Student: The target is a DUF4258 domain-containing protein from Pseudomonadota: MTKKVGFKEAKRRAIEALRNKTYQIEERQEIETKNLLYGNTVSEEDVIEIIIKCRGQDHEMQPHHMVKTVDVHILRKDGWYIKFYFLDPETFFLSVHR

The starting nanobody is: QVQLVETGGGLVQPGGSLRLSCTASGFTYDIYYDNWVRQAPGKGLEWLSGISRSGFYIYYVDSVKGRFTISRDNAKNTLYLQMNSLQPDDTAVYFCARLAVSSGRRRDPKLYWGQGTQVTVSS

Structure prediction before any mutation:
């Protein structure tokens, strides 16, 4: 049986991690332009305001680029691109940018 | 220092069953996602199944759904793959792979691999 984190749970967990500042930022190339949480260019609250507005149509899932069994969640809203995944209990942000 | 060790491979007849085990050691942080991956002769890697640390979130590729069951025993730091209804095209080296935070202040996860165990399904 396949049990996946769906849109509603992914949204809730991403918001919770941002509110509690318990999220992690995965290292990547071009991190300063691709993950605006890294450089404090945007606040957690700014990102939460975008995620809260997301509906199911704003969400998609794809395999993680290295680990094909891990789902990566993508939110596109108001020109923002937000990409994250879970390694329980942690939330890892890969992308937060316009 | 970190290690993943697979056991349980072998030769089995079509329709048979095997249980693979993967024991983890040396990991400092309890933040990971465990996987079974196989490589058939002359082929690339096929990601078969994954399981979250809690065991609650589970993934299977379609080709093994209903035949293979992933599970874990956290008290023993051991990952399992129960393989039923084995067919010749399941013949491969089977690896466990762990996406885990092992060190570092940033908690960047890395992918760790076992050495693999051979499974051969033949009459």

Tutor: All the structures and outcomes here are computed predictions, untested by experiment.

Student: The first trial is Arg107His, numbering sequentially along each chain. In the binder's CDR3, Arg107 rests against target Gln24. What is the verdict?

Tutor: Neutral; predicted binding is flat, so the starting design remains our reference. His107 hydrogen-bonds to target Glu27, and binder Arg106 gains a salt bridge to target Glu90. Binder Asp108 loses its hydrogen bond to the Glu27 backbone, so the gains and losses may cancel.

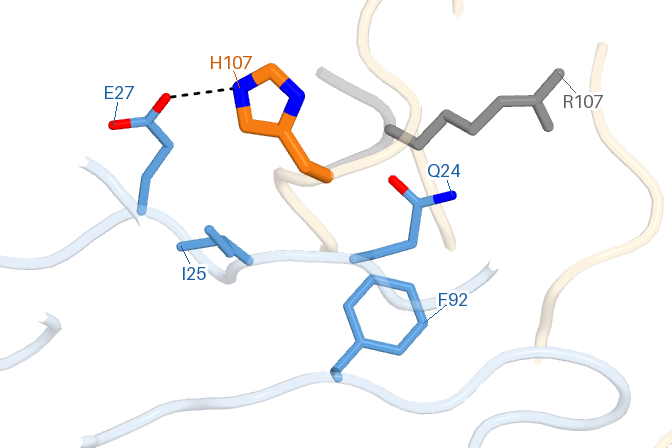
Arg107His near target Gln24, Ile25, Glu27 and Phe92, with the old side chain gray, the new one orange and target residues blue. Throughout, dashed lines are the polar contacts of just the one model drawn; the text counts only contacts that most of the models share.

Student: Leu111 in CDR3 touches target Val67. Does Leu111Met make the binder stick better?

Tutor: No, it makes predicted binding worse, and leucine stays. Methionine reaches target Met66 as well as Val67, while binder Tyr60 loses contact with target Met1. The more flexible side chain may cost more to hold in place.

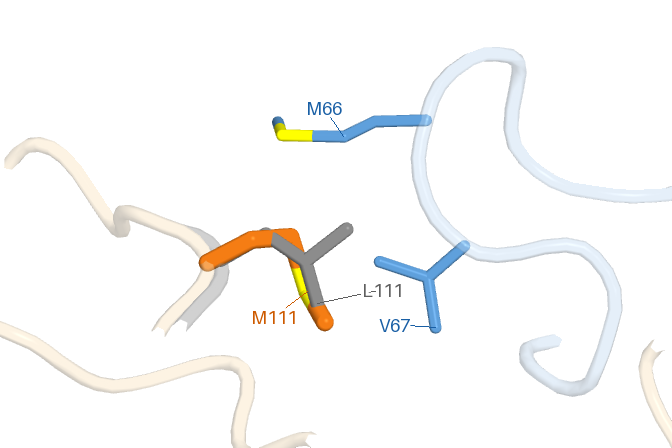
Leu111Met beside target Met66 and Val67.

Student: Tyr59 in CDR2 lies against target Thr69. Is binding lower or higher after Tyr59Gln?

Tutor: Much lower in the prediction, so the change is dropped. The binder can no longer be placed reliably. Perhaps a flexible, polar amide suits this spot poorly.

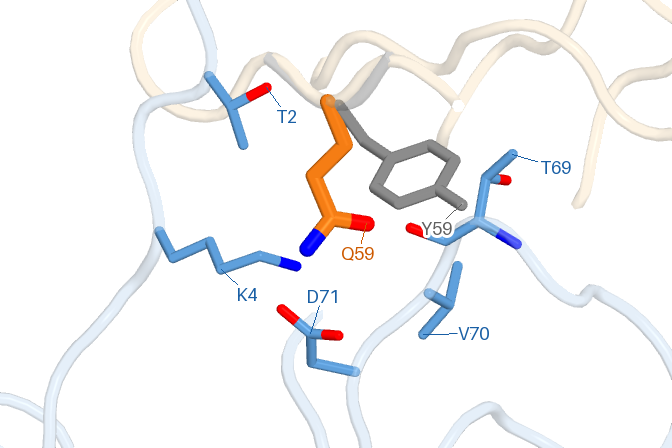
Tyr59Gln laid onto the reference pose, near target Thr69, Val70 and Asp71.

Student: Leu99 in CDR3 contacts target Val67 and Leu87. Should I expect Leu99Gln to leave binding intact, or change it?

Tutor: Expect a large change for the worse; leucine stays. No dependable bound arrangement emerges. Both target residues are hydrophobic, and burying an amide against them would probably leave its hydrogen-bonding groups unsatisfied.

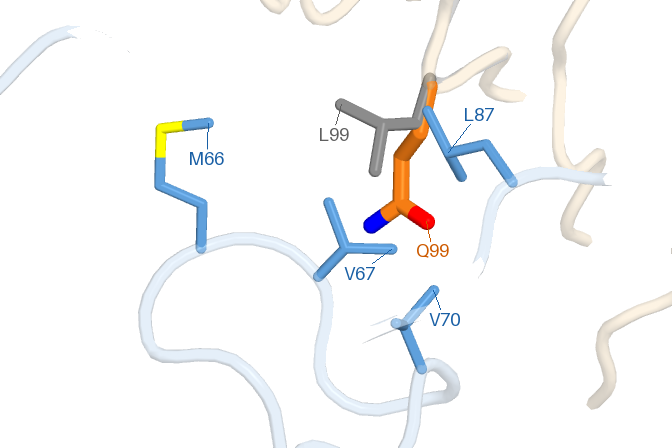
Leu99Gln laid onto the reference pose, among target Met66, Val67, Val70 and Leu87.

Student: Back at binder Tyr59, against target Thr69, what verdict would you give Tyr59Thr?

Tutor: Neutral; modelled binding is level, and the reference stands. Threonine only grazes target Thr2, Lys4, Thr69 and Asp71, while binder Arg107 gains a salt bridge to target Glu90. The aromatic ring seems dispensable, although that bridge may be compensating for it.

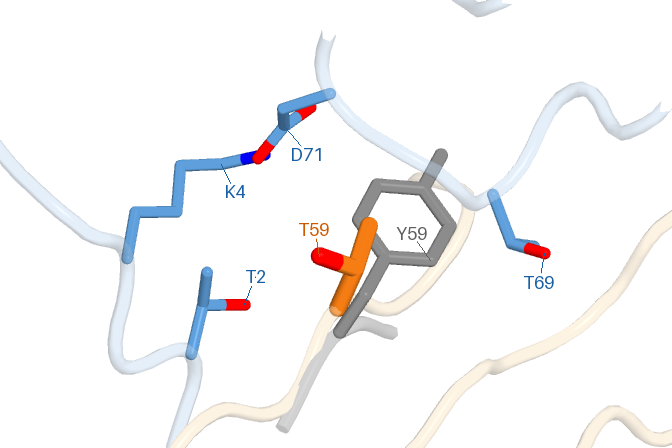
Tyr59Thr with target Thr2, Lys4, Thr69 and Asp71.

Student: Does Arg107Leu, replacing the binder arginine that touches target Gln24, improve binding?

Tutor: No, predicted binding stays roughly where it was, and arginine is retained. Leucine touches Gln24 too. Together with the histidine result, this suggests that position 107 does not need a positive charge in this reference.

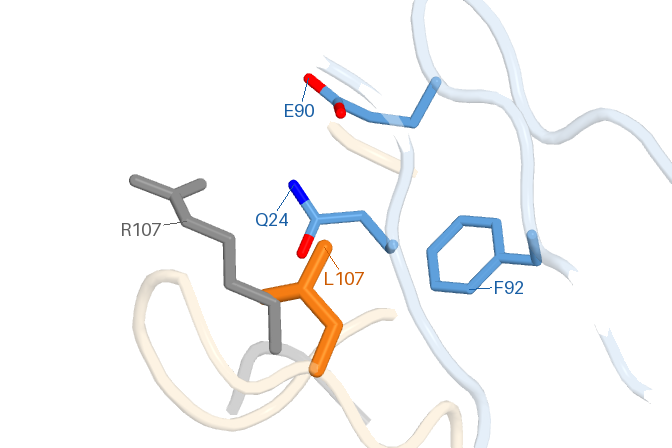
Arg107Leu near target Gln24, Glu90 and Phe92.

Student: The next trial combines Gly50Asp and Ser52Gly in CDR2 with Leu99Ile. Gly50 brushes target Thr69, Ser52 brushes target Asp88, and Leu99 sits against target Val67 and Leu87. Is binding lower or higher?

Tutor: Far lower, as modelled, and none of the three is kept. There is no trustworthy placement from which to read contacts. Aspartate might crowd the interface, glycine might loosen the loop, or isoleucine's branching might fit badly, but this trial cannot separate those possibilities.

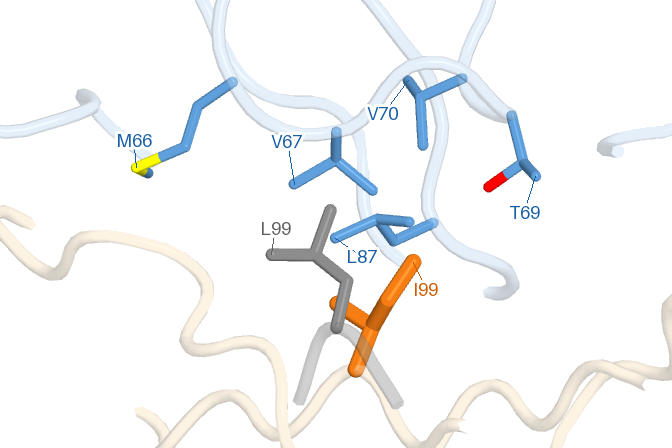
Leu99Ile with target Met66, Val67, Thr69, Val70 and Leu87.

Student: Should Leu99Lys, at the same contact with target Val67 and Leu87, leave binding intact or change it?

Tutor: It is predicted to change it greatly for the worse, so the reference holds. The binder's position becomes uncertain. Lysine has a long hydrocarbon stem, but its charged tip is probably costly to bury in this greasy patch.

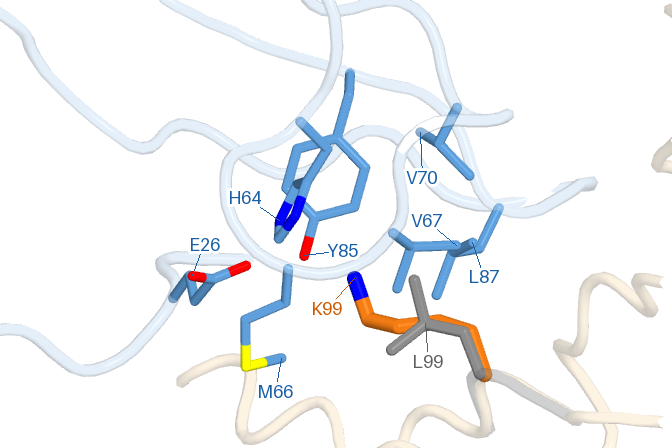
Leu99Lys laid onto the reference pose, with target residues including Met66, Val67 and Leu87.

Student: Binder Ile31 in CDR1 touches target Leu87, Glu90 and Phe92. How would you judge Ile31Leu?

Tutor: Favourable; predicted binding goes up, and this becomes the reference. Leu31 keeps the contacts with Glu90 and Phe92. Binder Tyr33 gains target Val67 but loses its packing and hydrogen bond with target Thr69. Binder Arg106 now meets the target's Glu27 and Ile31, while binder Tyr57 leaves target Val5. Leucine's different branching may let the wider interface settle more comfortably.

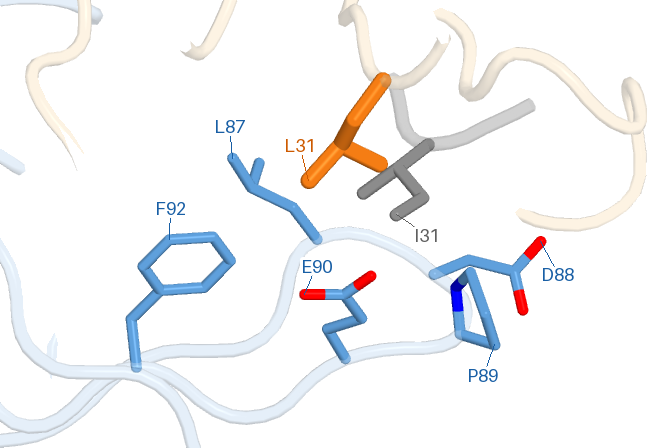
Ile31Leu beside target Leu87, Asp88, Pro89, Glu90 and Phe92.

Student: Asp108 in CDR3 lies against target Glu27. Does Asp108Arg make the binder hold on better?

Tutor: Yes, it improves computed binding and is carried forward. Arg108 still touches Glu27, and binder Arg105 now rests on target Tyr38 and hydrogen-bonds to its backbone. Replacing a negative charge beside glutamate plausibly relieves repulsion, though no salt bridge from Arg108 appears.

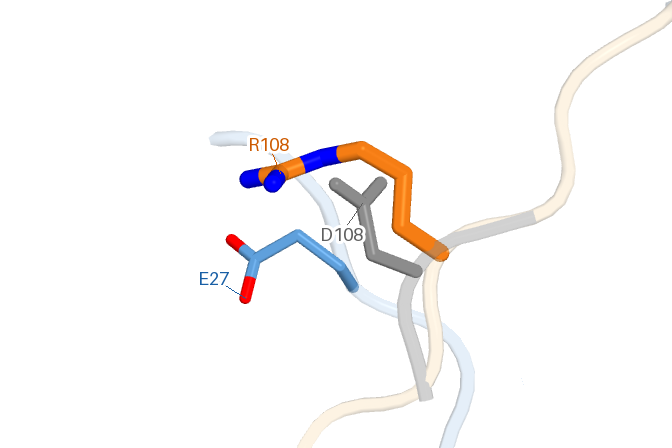
Asp108Arg beside target Glu27.

Student: Binder Leu99 still contacts target Val67 and Leu87. Is binding lower or higher after Leu99Phe?

Tutor: Neither; it is predicted to be essentially the same, so leucine remains. Phenylalanine keeps both contacts and adds target His64 and Met66. The patch seems to accept a larger hydrophobic group without rewarding the extra contact.

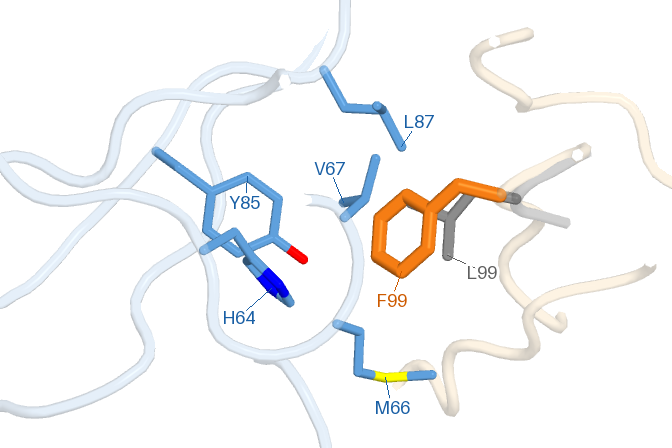
Leu99Phe among target His64, Met66, Val67, Tyr85 and Leu87.

Student: Ser102Gly, Pro109Leu and Lys110Glu come together in CDR3. Ser102 has no lasting target contact, Pro109 now lies against target Glu26 and Met66, and Lys110 just skims Met66. Should I expect binding to hold or change?

Tutor: Expect it to change for the better; all three enter the reference. Gly102 still has no consistent partner, Leu109 meets the same residues as proline, and Glu110 skims Met66. These contacts do not explain the gain, and no single change can take the credit.

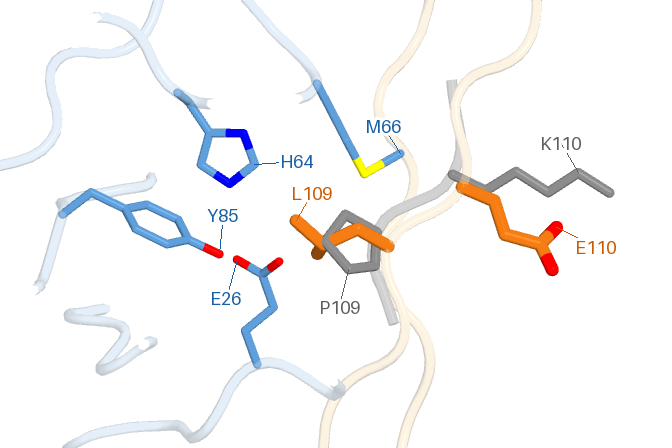
Pro109Leu and Lys110Glu near target Glu26, His64, Met66 and Tyr85.

Student: Ile58 in CDR2 hydrogen-bonds through its backbone to target Thr2. What is your verdict on Ile58Leu?

Tutor: Neutral; computed binding is flat, and isoleucine stays. Leu58 makes only a glancing contact with Thr2, which suggests that the hydrogen bond contributes little.

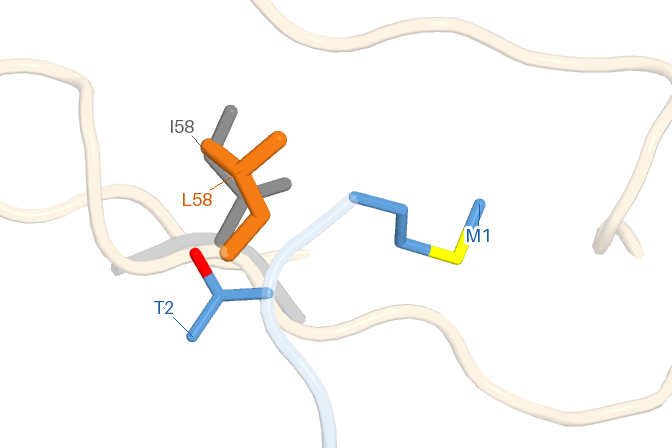
Ile58Leu beside target Met1 and Thr2.

Student: Asn35 in CDR1 hydrogen-bonds to target Thr69. Does Asn35Tyr strengthen binding?

Tutor: No, it makes predicted binding far worse and is discarded. Tyr35 leans on target Val67, the bond to Thr69 is gone, and the binder shifts. Binder Tyr33 loses target Val70, and binder Ser52 and Ser54 lose target Asp88. The ring is probably too bulky for a site that suits a short polar group.

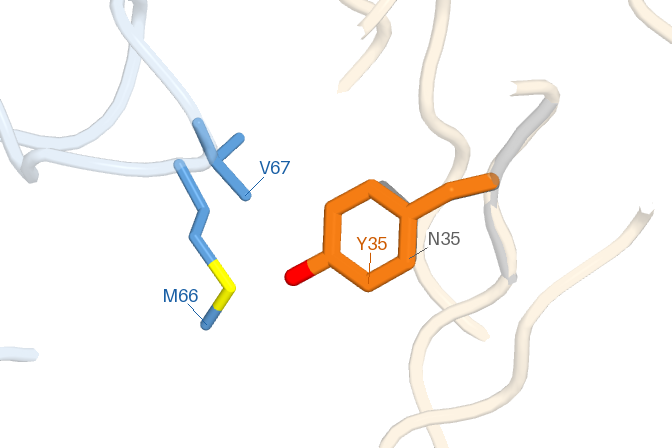
Asn35Tyr near target Met66 and Val67, with the old binder laid onto the new pose.

Student: Binder Tyr59 still rests on target Thr69. Is binding lower or higher after Tyr59Asn?

Tutor: Much lower, by prediction, so tyrosine stays. Asn59 touches Thr69 and even hydrogen-bonds to its backbone, while binder Arg106 loses a hydrogen bond to target Tyr38. The contacts hardly explain so large a drop. Since glutamine also fares badly and threonine is tolerated, the trouble may lie with amides rather than polarity in general.

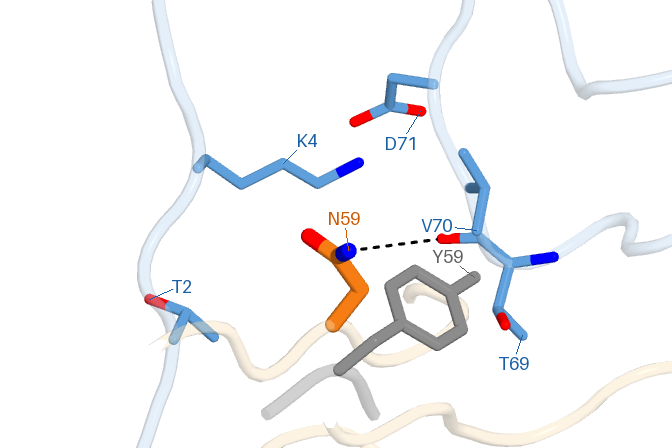
Tyr59Asn with target Thr2, Lys4, Thr69, Val70 and Asp71.

Student: Would Leu99Asp, replacing the binder leucine against target Val67 and Leu87, preserve binding or alter it?

Tutor: Alter it, with a steep predicted loss, and the reference is unchanged. No convincing complex emerges. As with glutamine and lysine, the likely cost is pulling a polar group out of water onto a hydrophobic surface.

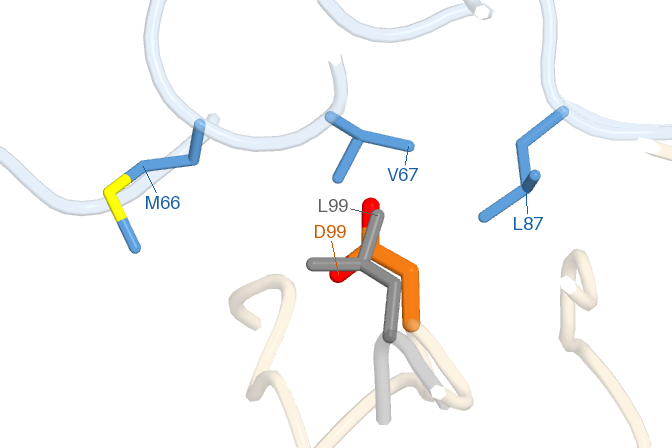
Leu99Asp near target Met66, Val67 and Leu87.

Student: Which design comes out best overall?

Tutor: The one carrying Ile31Leu, Ser102Gly, Asp108Arg, Pro109Leu and Lys110Glu. It is predicted to bind far better than the starting design, and its interface is modelled with confidence.

Its sequence is: QVQLVETGGGLVQPGGSLRLSCTASGFTYDLYYDNWVRQAPGKGLEWLSGISRSGFYIYYVDSVKGRFTISRDNAKNTLYLQMNSLQPDDTAVYFCARLAVGSGRRRRLELYWGQGTQVTVSS

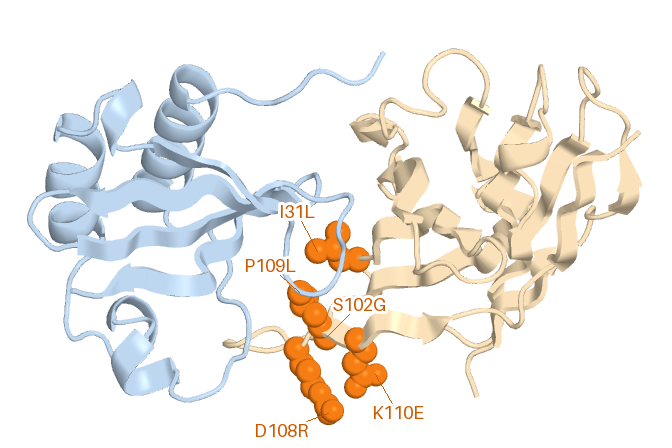
The whole final complex, with the target pale blue, the binder pale orange and side chains that differ from the start as orange spheres.

Student: What does this target want from a binder?

Tutor: The predictions favour a hydrophobic side chain at binder position 99, leucine or phenylalanine, against target Val67 and Leu87. Nearby, target Thr69 hydrogen-bonds to the binder's compact Asn35 and is surrounded by binder Tyr33, Trp47 and Tyr59, with threonine tolerated at 59. Binder Ser52 and Ser54 hydrogen-bond to target Asp88, though neither is tested alone.

They also favour leucine at binder position 31, against target Glu90 and Phe92, and at 111, by target Met66. Arginine is preferred over aspartate at 108, beside target Glu27, while binder Gly102, Leu109 and Glu110 are supported only as a set. Binder Arg106 forms a salt bridge with Glu27, and binder Arg107 pairs its backbone with target Ile25 and Glu27, though its side chain is replaceable in the starting design.

What the predictions disfavour in the binder is a charged or polar group at 99, an amide at 59, a bulky ring at 35 and methionine at 111.